# Substitutions in a minibinder against a Zn-ribbon OB-fold protein

The target is a Zn-ribbon domain-containing OB-fold protein from Actinomycetota.

Target sequence: MMKMDDWREKQELLVMDGRIKVPYRWFAGEVGTRYLESLRDQGVFLGTRCPQCGIVYHIPRRNCPDCFEECSEWVELGREGTLESYTVVRKHHPQLSVLPLPYGYGIIKLDGADTGFLHLIGEFDEEDLAVGARVEAVFSDAREGNILDVKYFRPTGGVE

Starting binder: GEFEEILKELYDKVEDEDDKENVQFLINVLRYYKGMNYFYILFMIQLMLKEIFGGFNFDFDFDQ

In silico complex, binder last:
């Protein structure tokens, strides 16, 4: 409970001149550090399970927001998931985009997780995107220990 | 919260319908997130706004 407030206080957003700033670094804490190291070193998504309600959180949480219990059980999650919602960007600012158009943003629920999370979507034809579509993570070759070690999710090709 | 109000202002300022749709998606993420870390959501939204608008400028003050 107090851990969320502590790392929140150490990370500030400065939007003083009308610009939204990306935090200089995400304050990870022990839970976030383990999570990011697993992505960097092994390409493995981890979640944490609340011992009381059984919810498996991804991104992992130290404390269950519903039960206030410590989520001490770590769970390995899949690299595939289901797209729960999305939007598509069809225009980019020429000087800033690193992804080819079109690209998207989506809420992805990884296999094994009970919660979704927000991430980039790439490598798709728009006709392949729909709520319920299967997607898989595409990892960076040059991992640095942040969430962008996962470059984006892409629709999976037909299996079977 | 304060980021939701920023996104609502952005929604009102943009004229392109595709950009409005993308901003509305982000507003919906802020309203309905459960179980996601709040600072992670803010980080991803900031990244996505940079990708959509190329450093869109607007003023606001967190000290209220």
């Amino acid at each position: 409970m107090m851990k969320m407030d502590d790392w929140r206080e150490k990370q500030e957003l400065l939007v003083m001149d009308g610009r939204i700033k990306v935090p200089y670094r995400w304050f990870a804490g022990e839970v976030g550090t383990r999570y990011l190291e697993s992505l960097r070193d092994q390409g493995v998504f981890l979640g944490t399970r609340c011992p009381q309600c059984g919810i498996v959180y991804h991104i992992p949480r130290r404390n269950c927001p519903d039960c206030f219990e410590e989520c001490s059980e770590w769970v390995e999650l899949g690299r595939e998931g289901t797209l729960e919602s999305y939007t598509v960007v069809r225009k980019h600012h020429p000087q800033l985009s690193v992804l080819p158009l079109p690209y998207g943003y989506g809420i992805i629920k990884l296999d094994g997780a009970d919660t979704g999370f927000l991430h980039l979507i790439g490598e798709f034809d728009e006709e392949d995107l729909a709520v319920g579509a299967r997607v898989e993570a595409v990892f960076s070759d040059a991992r640095e220990g942040n969430i962008l070690d996962v470059k984006y999710f892409r629709p999976t090709g037909g299996v079977e | 919260g304060e980021f939701e109000e920023i996104l609502k202002e952005l929604y009102d300022k943009v004229e392109d319908e595709d950009d409005k749709e993308n901003v509305q998606f982000l507003i919906n993420v802020l309203r309905y997130y459960k179980g996601m870390n709040y600072f992670y959501i803010l980080f991803m939204i900031q990244l996505m706004l940079k990708e959509i608008f190329g450093g869109f400028n607007f003023d606001f003050d967190f000290d209220q």

All structures and outcomes here are computed, by predicting each complex and assessing its interface, rather than measured.

## L47R

L47R, in the binder's third helix, far outperforms the starting design in silico and becomes the parent. The leucine only grazes target L148, whereas the arginine rests against it. The binder repositions, bringing its I6 and L42 onto target I20 and V22 and hydrogen bonding its Y33 to target E84, though a backbone bond from its M48 to target Y105 is lost. Arginine's longer reach may suit this spot, but the gain could owe as much to the new pose.

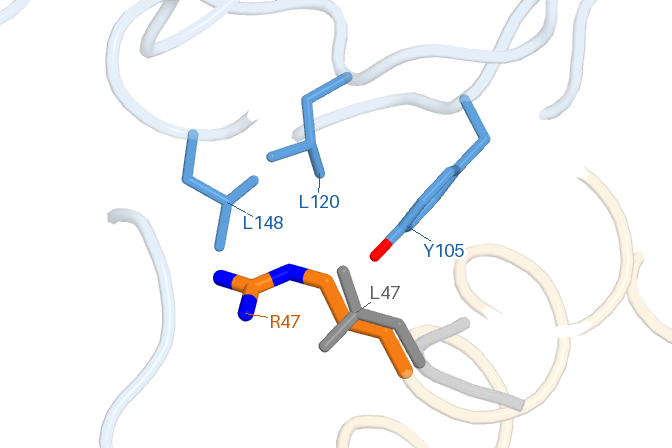
L47R beside target Y105, L120 and L148, with the old side chain gray, the new one orange and target residues blue. Here and below, any dashes link polar atoms that lie close in one sampled model; some don't hold up in repeat predictions, and the text doesn't count them.

## K13L+Y40W

With K13L+Y40W, the modelled interaction gets much weaker, and the parent stays. In helix 3, binder Y40 sits among hydrophobic residues and hydrogen bonds to target H119. Tryptophan keeps target I59, F117 and I147 as neighbors but loses that bond, and the pose moves. In helix 1, K13L gives up contact with target L13. The indole may be too bulky, although the two substitutions are not separated.

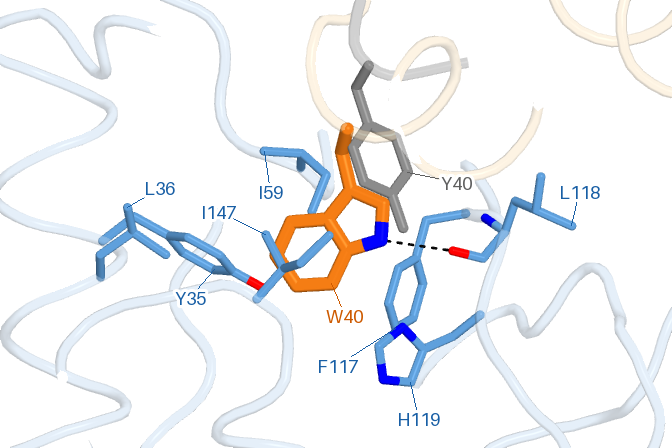
Y40W among target Y35, I59, F117, H119 and I147.

## E51T

E51T scores below the parent and is dropped. Binder E51, in helix 3, lies against target V98 and Y103 and hydrogen bonds to target Y103 and Y105. Threonine keeps the Y103 bond and a main-chain bond with target H93, but loses the Y105 bond and the packing against Y103. It is probably too short to bridge both tyrosines.

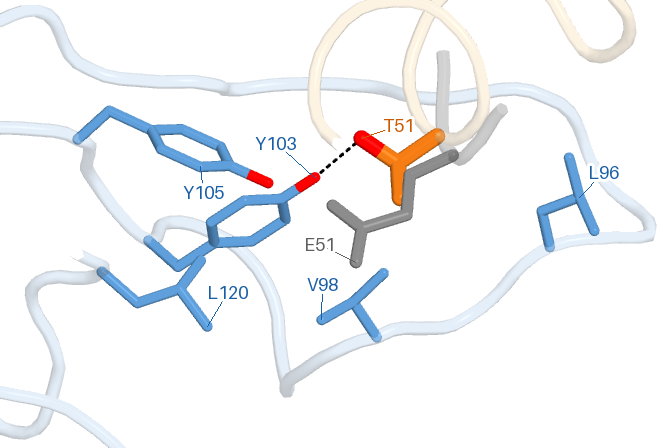
E51T with target V98, Y103 and Y105.

## E9R+L10V+F62W

E9R+L10V+F62W is expected to hurt binding and is not kept. Neither helix 1 position holds the target firmly, before or after. In the binder's tail, F62 leans on target V22, while tryptophan finds no lasting partner. The binder shifts and its I6 and L42 lose their contacts too, so the cost may be spread across the interface.

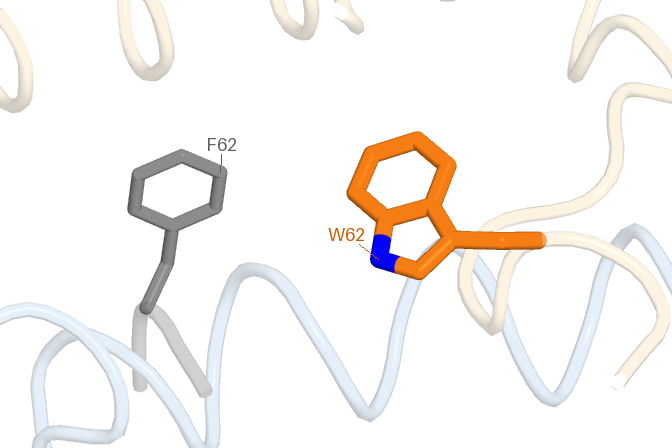
F62W, with the old binder laid onto the new pose and no target residue near enough to draw.

## M48F+F56H

The M48F+F56H design underperforms in silico and is set aside. In helix 3, phenylalanine keeps methionine's contact with target Y105 and adds target T87 and V89. In the tail, histidine loses the hold that binder F56 has on target L14, and the pose changes. The extra packing does not produce a net gain, but either substitution could be responsible.

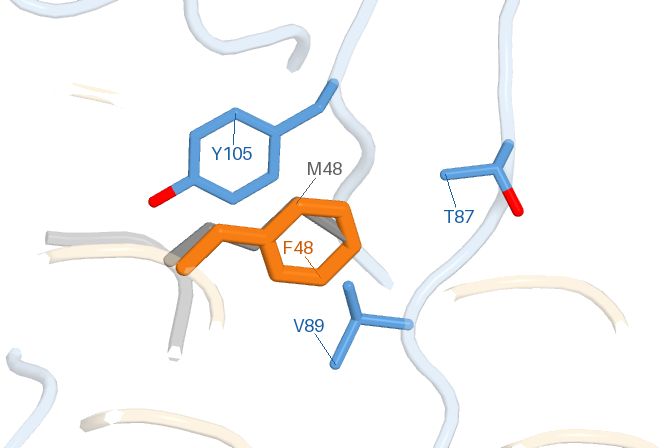
M48F against target T87, V89 and Y105.

## I52F+F53S+D61E

I52F+F53S+D61E scores far below the parent, which is retained. Binder I52, late in helix 3, rests on target V89, and phenylalanine reaches target Y105 as well. The other two substitutions remove only glancing contacts. As the binder moves, its V29 leaves target I107 and its I6 leaves target I20. Crowding by the new ring is one possible cause, and serine's poor helix propensity is another.

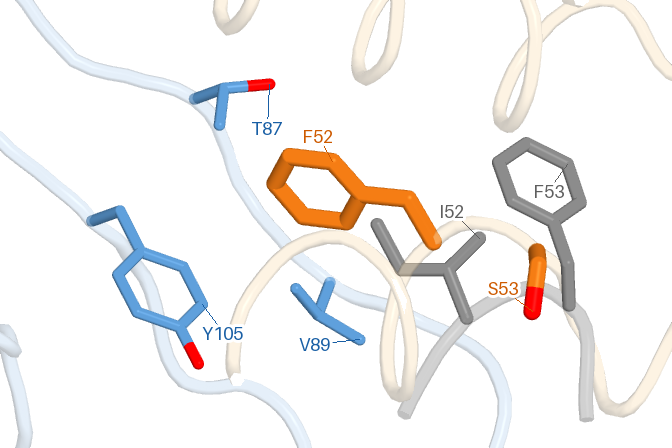
I52F and F53S with target T87, V89 and Y105, the old binder superimposed on the new pose.

## R47W

R47W makes the modelled interaction much weaker, so arginine stays. Tryptophan covers target L120 as well as L148, but the binder shifts, undoing the contacts its I6 and L42 gained with arginine and breaking the bond from its E51 to target Y103. Since leucine and tryptophan both fare far worse, this position seems to prefer a long, flexible chain with a charged tip.

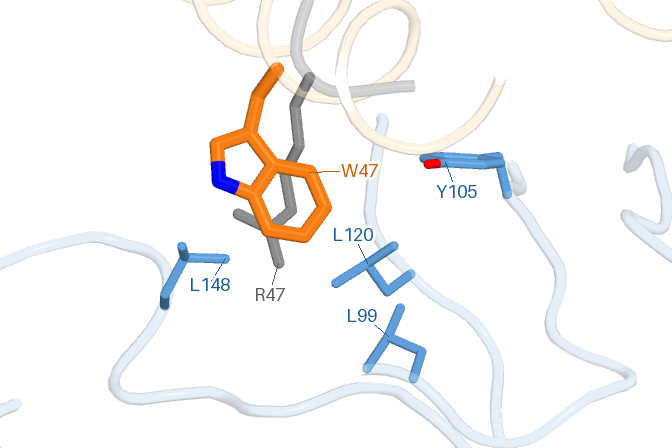
R47W near target L99, Y105, L120 and L148.

## E51Q+F56K+F62V

Together, E51Q+F56K+F62V underperform the parent in silico and are discarded. Glutamine keeps the bonds to target H93 and Y105 but loses the one to Y103. Like threonine, it bonds to just one of the tyrosines, suggesting that glutamate's charge matters alongside its length. The tail substitutions also give up packing against target L14 and V22, which may contribute.

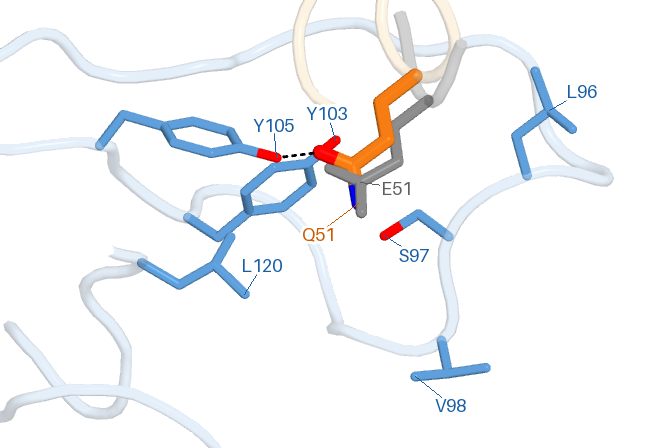
E51Q beside target V98, Y103 and Y105.

## F56L

F56L scores about level with the parent and is not adopted. The smaller side chain lets go of target L14, the pose shifts, and binder F62 comes off target V22. These tail contacts therefore look dispensable, which suggests that the earlier designs altering binder F56 may have suffered more from their other substitutions.

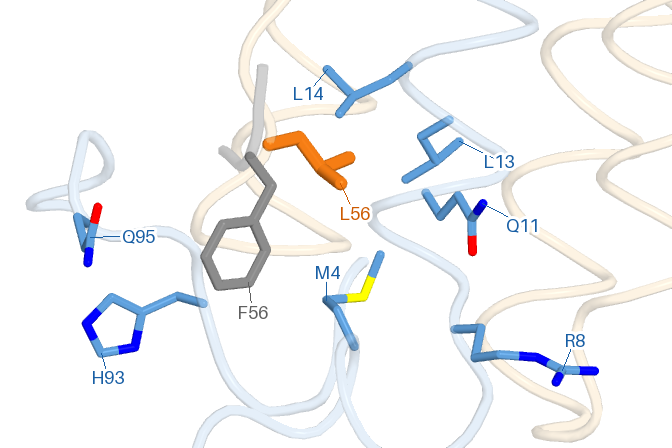
F56L with target R8, Q11, L13 and L14.

## M48W+E51F

M48W+E51F is expected to hurt greatly and goes no further. In the parent, both helix 3 residues engage target Y105, one by packing and the other by a hydrogen bond. The variant cannot be placed reliably on the target, so its contacts are unknown. Two large rings may crowd this patch, and phenylalanine cannot replace glutamate's side-chain bonds.

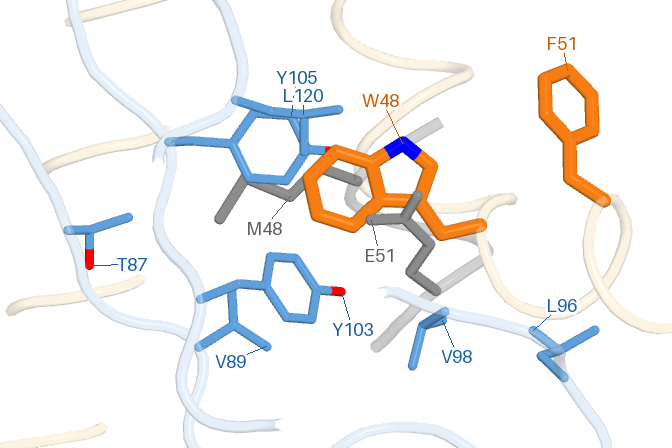
M48W and E51F laid onto the parent's pose, near target V89, Y103 and Y105.

## F39Y+I41L

F39Y+I41L scores above the parent, and both helix 3 substitutions are carried forward. Tyrosine keeps phenylalanine's contacts with target P23 and W26, while leucine settles against target L118, which isoleucine only brushes. In the preceding binder loop, M36 gains target I107 and N37 bonds to the backbone of target P60, although binder Y33 loses its bond to target E84. Leucine's branching may fit better, but neither substitution is tested alone.

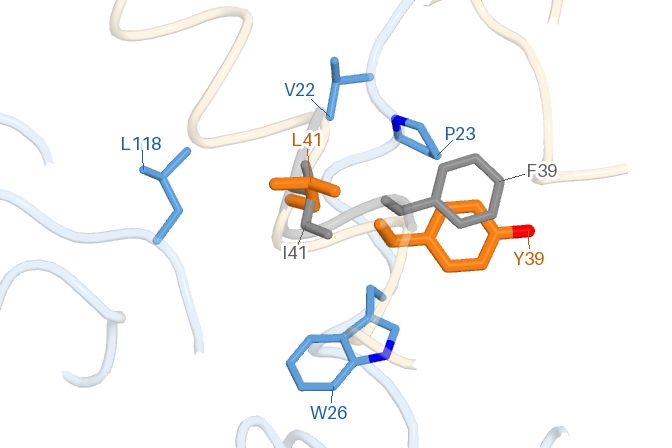
F39Y and I41L with target V22, P23, W26 and L118.

## N22D+M36E

N22D+M36E heavily underperforms the new parent in silico and is rejected. Binder N22, in helix 2, hydrogen bonds to target T87, and binder M36 lies on target I107 and F117. The prediction gives no trustworthy arrangement for the variant. A carboxylate on that hydrophobic patch is plausibly costly, as is losing asparagine's hydrogen bond donor.

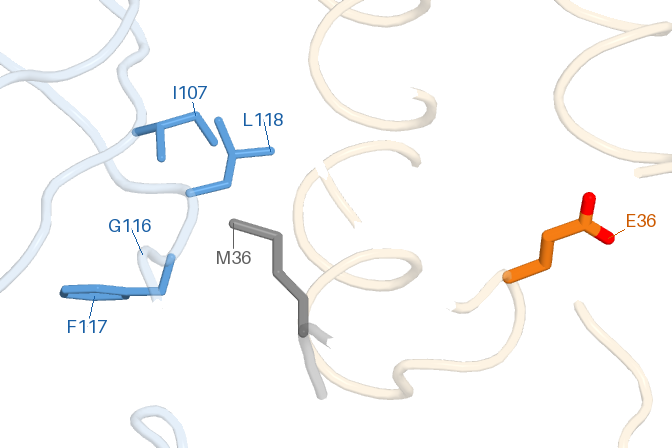
M36E overlaid on the parent's pose, beside target I107, G116, F117 and L118.

## L26F

The modelled interaction gets weaker with L26F, so leucine remains. This helix 2 residue goes from skimming target L118 to pressing on both it and target Y105. The binder shifts, and its M36 and N37 lose contacts with target R61, I107 and I59. The ring apparently gains local packing by levering that loop away.

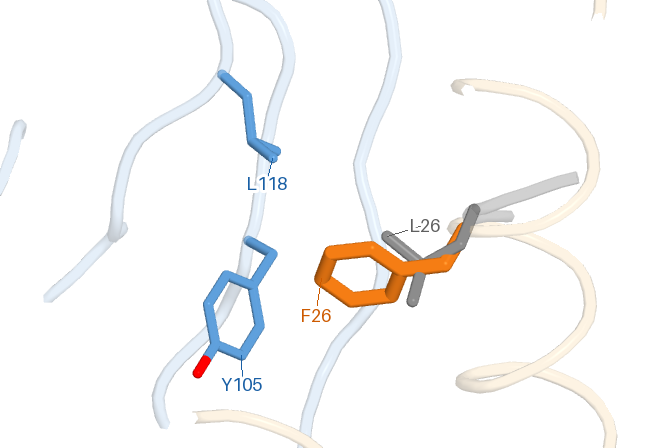
L26F against target Y105 and L118.

## N37H+M48A+F56K

N37H+M48A+F56K scores far below the parent and is dropped. Histidine loses both of asparagine's partners, target I59 and the P60 backbone, and neighboring binder M36 parts from target R61 and I107. Alanine still touches target Y105, and F56K removes only fleeting contacts. Disruption of the loop is a likely cause, though it is not isolated.

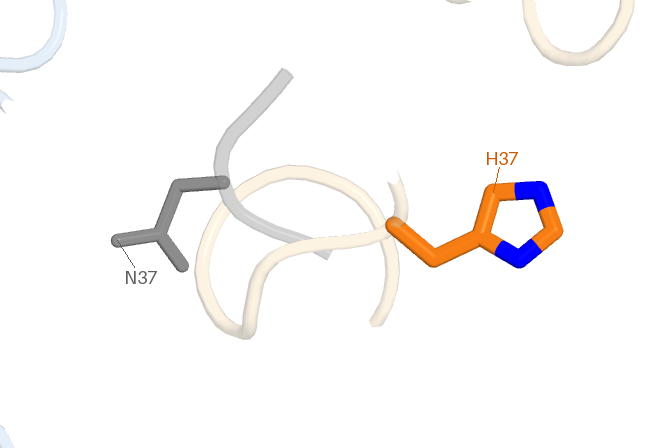
N37H, with the old binder placed on the new pose and no target residue within drawing range.

## E9Y+F60Q+F62H

E9Y+F60Q+F62H is expected to hurt, leaving the parent in place. Binder position 9 has no stable partner either way. In the tail, the polar replacements lose the phenylalanines' contacts with target I20 and P23, and binder M36 slips off target I107. Some hydrophobic anchoring by the tail may be useful, even if individual contacts are expendable.

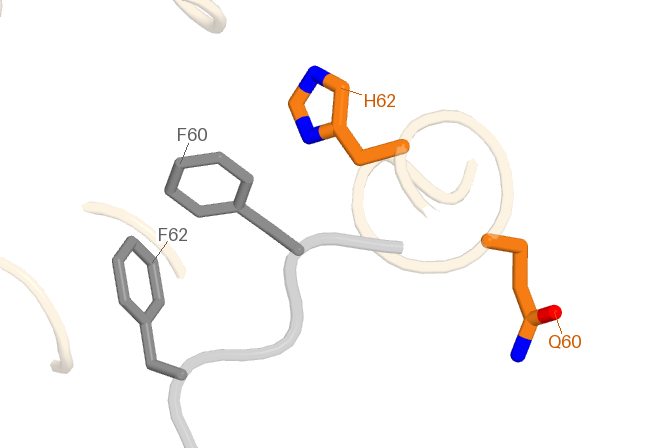
F60Q and F62H, with the old binder overlaid on the new pose and no target residue close enough to show.

## K13R+L26Y+Q46N

For K13R+L26Y+Q46N, the modelled interaction is much weaker, and none is kept. Arginine reaches target W7, asparagine in helix 3 grazes target M16, and tyrosine meets target Y105 and L118. Binder M36 and N37 lose the same contacts as with L26F, reinforcing the inference that a ring at position 26 displaces the loop.

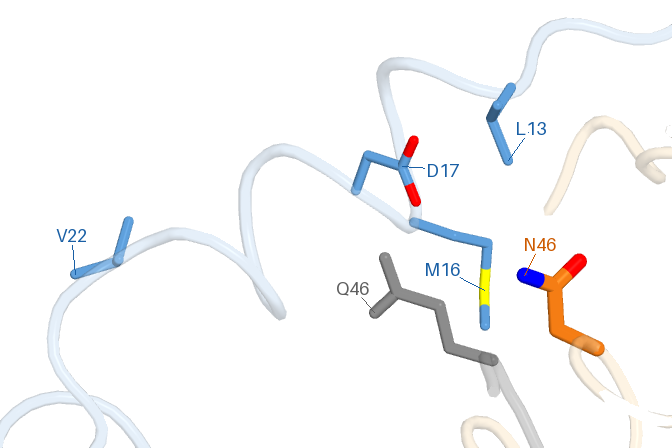
Q46N near target L13, M16, D17 and V22.

## G1S+Y40F+N57E

G1S+Y40F+N57E outperforms the parent in silico and is carried forward. Without its hydroxyl, binder residue 40 gives up bonds to target H119 and the L118 backbone. In a shifted pose, it keeps target I59 and I147 and gains G32 and L36. Binder S1 has no lasting contact and E57 only brushes target W7. A better hydrophobic fit at position 40 is thus the likeliest explanation, though unproven.

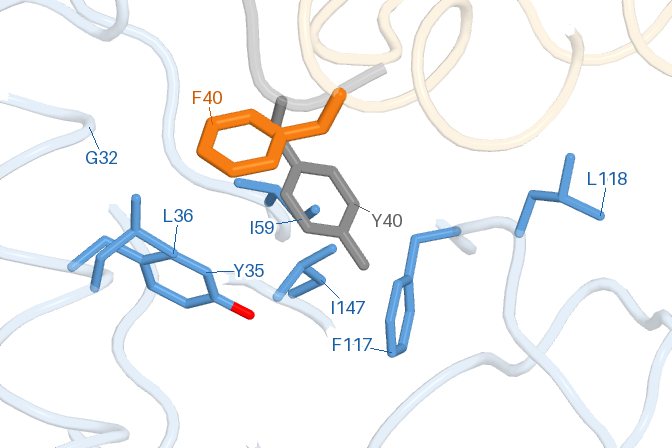
Y40F among target G32, L36, I59, L118 and I147.

## L47R+F39Y+I41L+G1S+Y40F+N57E

This last design is the best overall, scoring far above the start with a confidently predicted interface.

Final binder: SEFEEILKELYDKVEDEDDKENVQFLINVLRYYKGMNYYFLLFMIQRMLKEIFGGFEFDFDFDQ

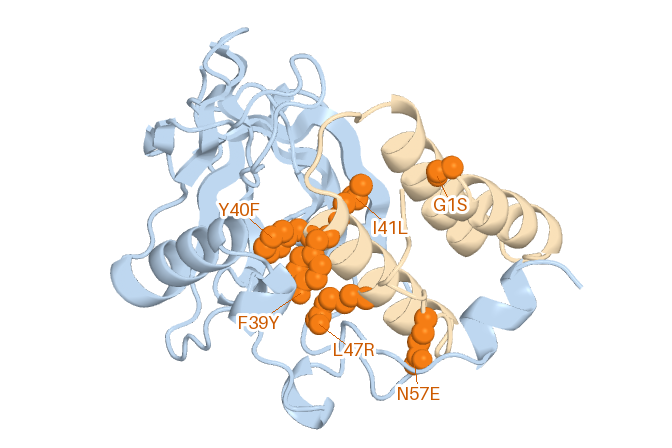
The final complex, with the target pale blue, the binder pale orange and side chains that differ from the start as orange spheres.

The predictions favor a largely hydrophobic face on binder helix 3, with F40 against target L36, I59 and I147, L41 on target L118, and F43, M44, M48 and I52 extending the surface. From helix 2, binder F25 lies across target residues 85 to 87 and Y105, and binder V29 meets target I107, although neither is varied.

Alongside that face, they favor arginine at binder position 47 against target L148, the clearest single gain, and glutamate at 51 to bridge target Y103 and Y105. Binder N22, M36 and N37 also appear worth keeping, for their hydrogen bonds to target T87, R61 and P60, respectively, and for methionine's nonpolar packing.

They disfavor aromatic rings at binder position 26, tryptophan at 47 and threonine at 51. Less certainly, since these came in combinations, they disfavor tryptophan at 40, rings at 48 or 52, acids at 22 and 36, and polar replacements at 60 and 62. Larger side chains here often add a local contact while costing others, so the predictions reward a fit that keeps both helices and the loop between them seated.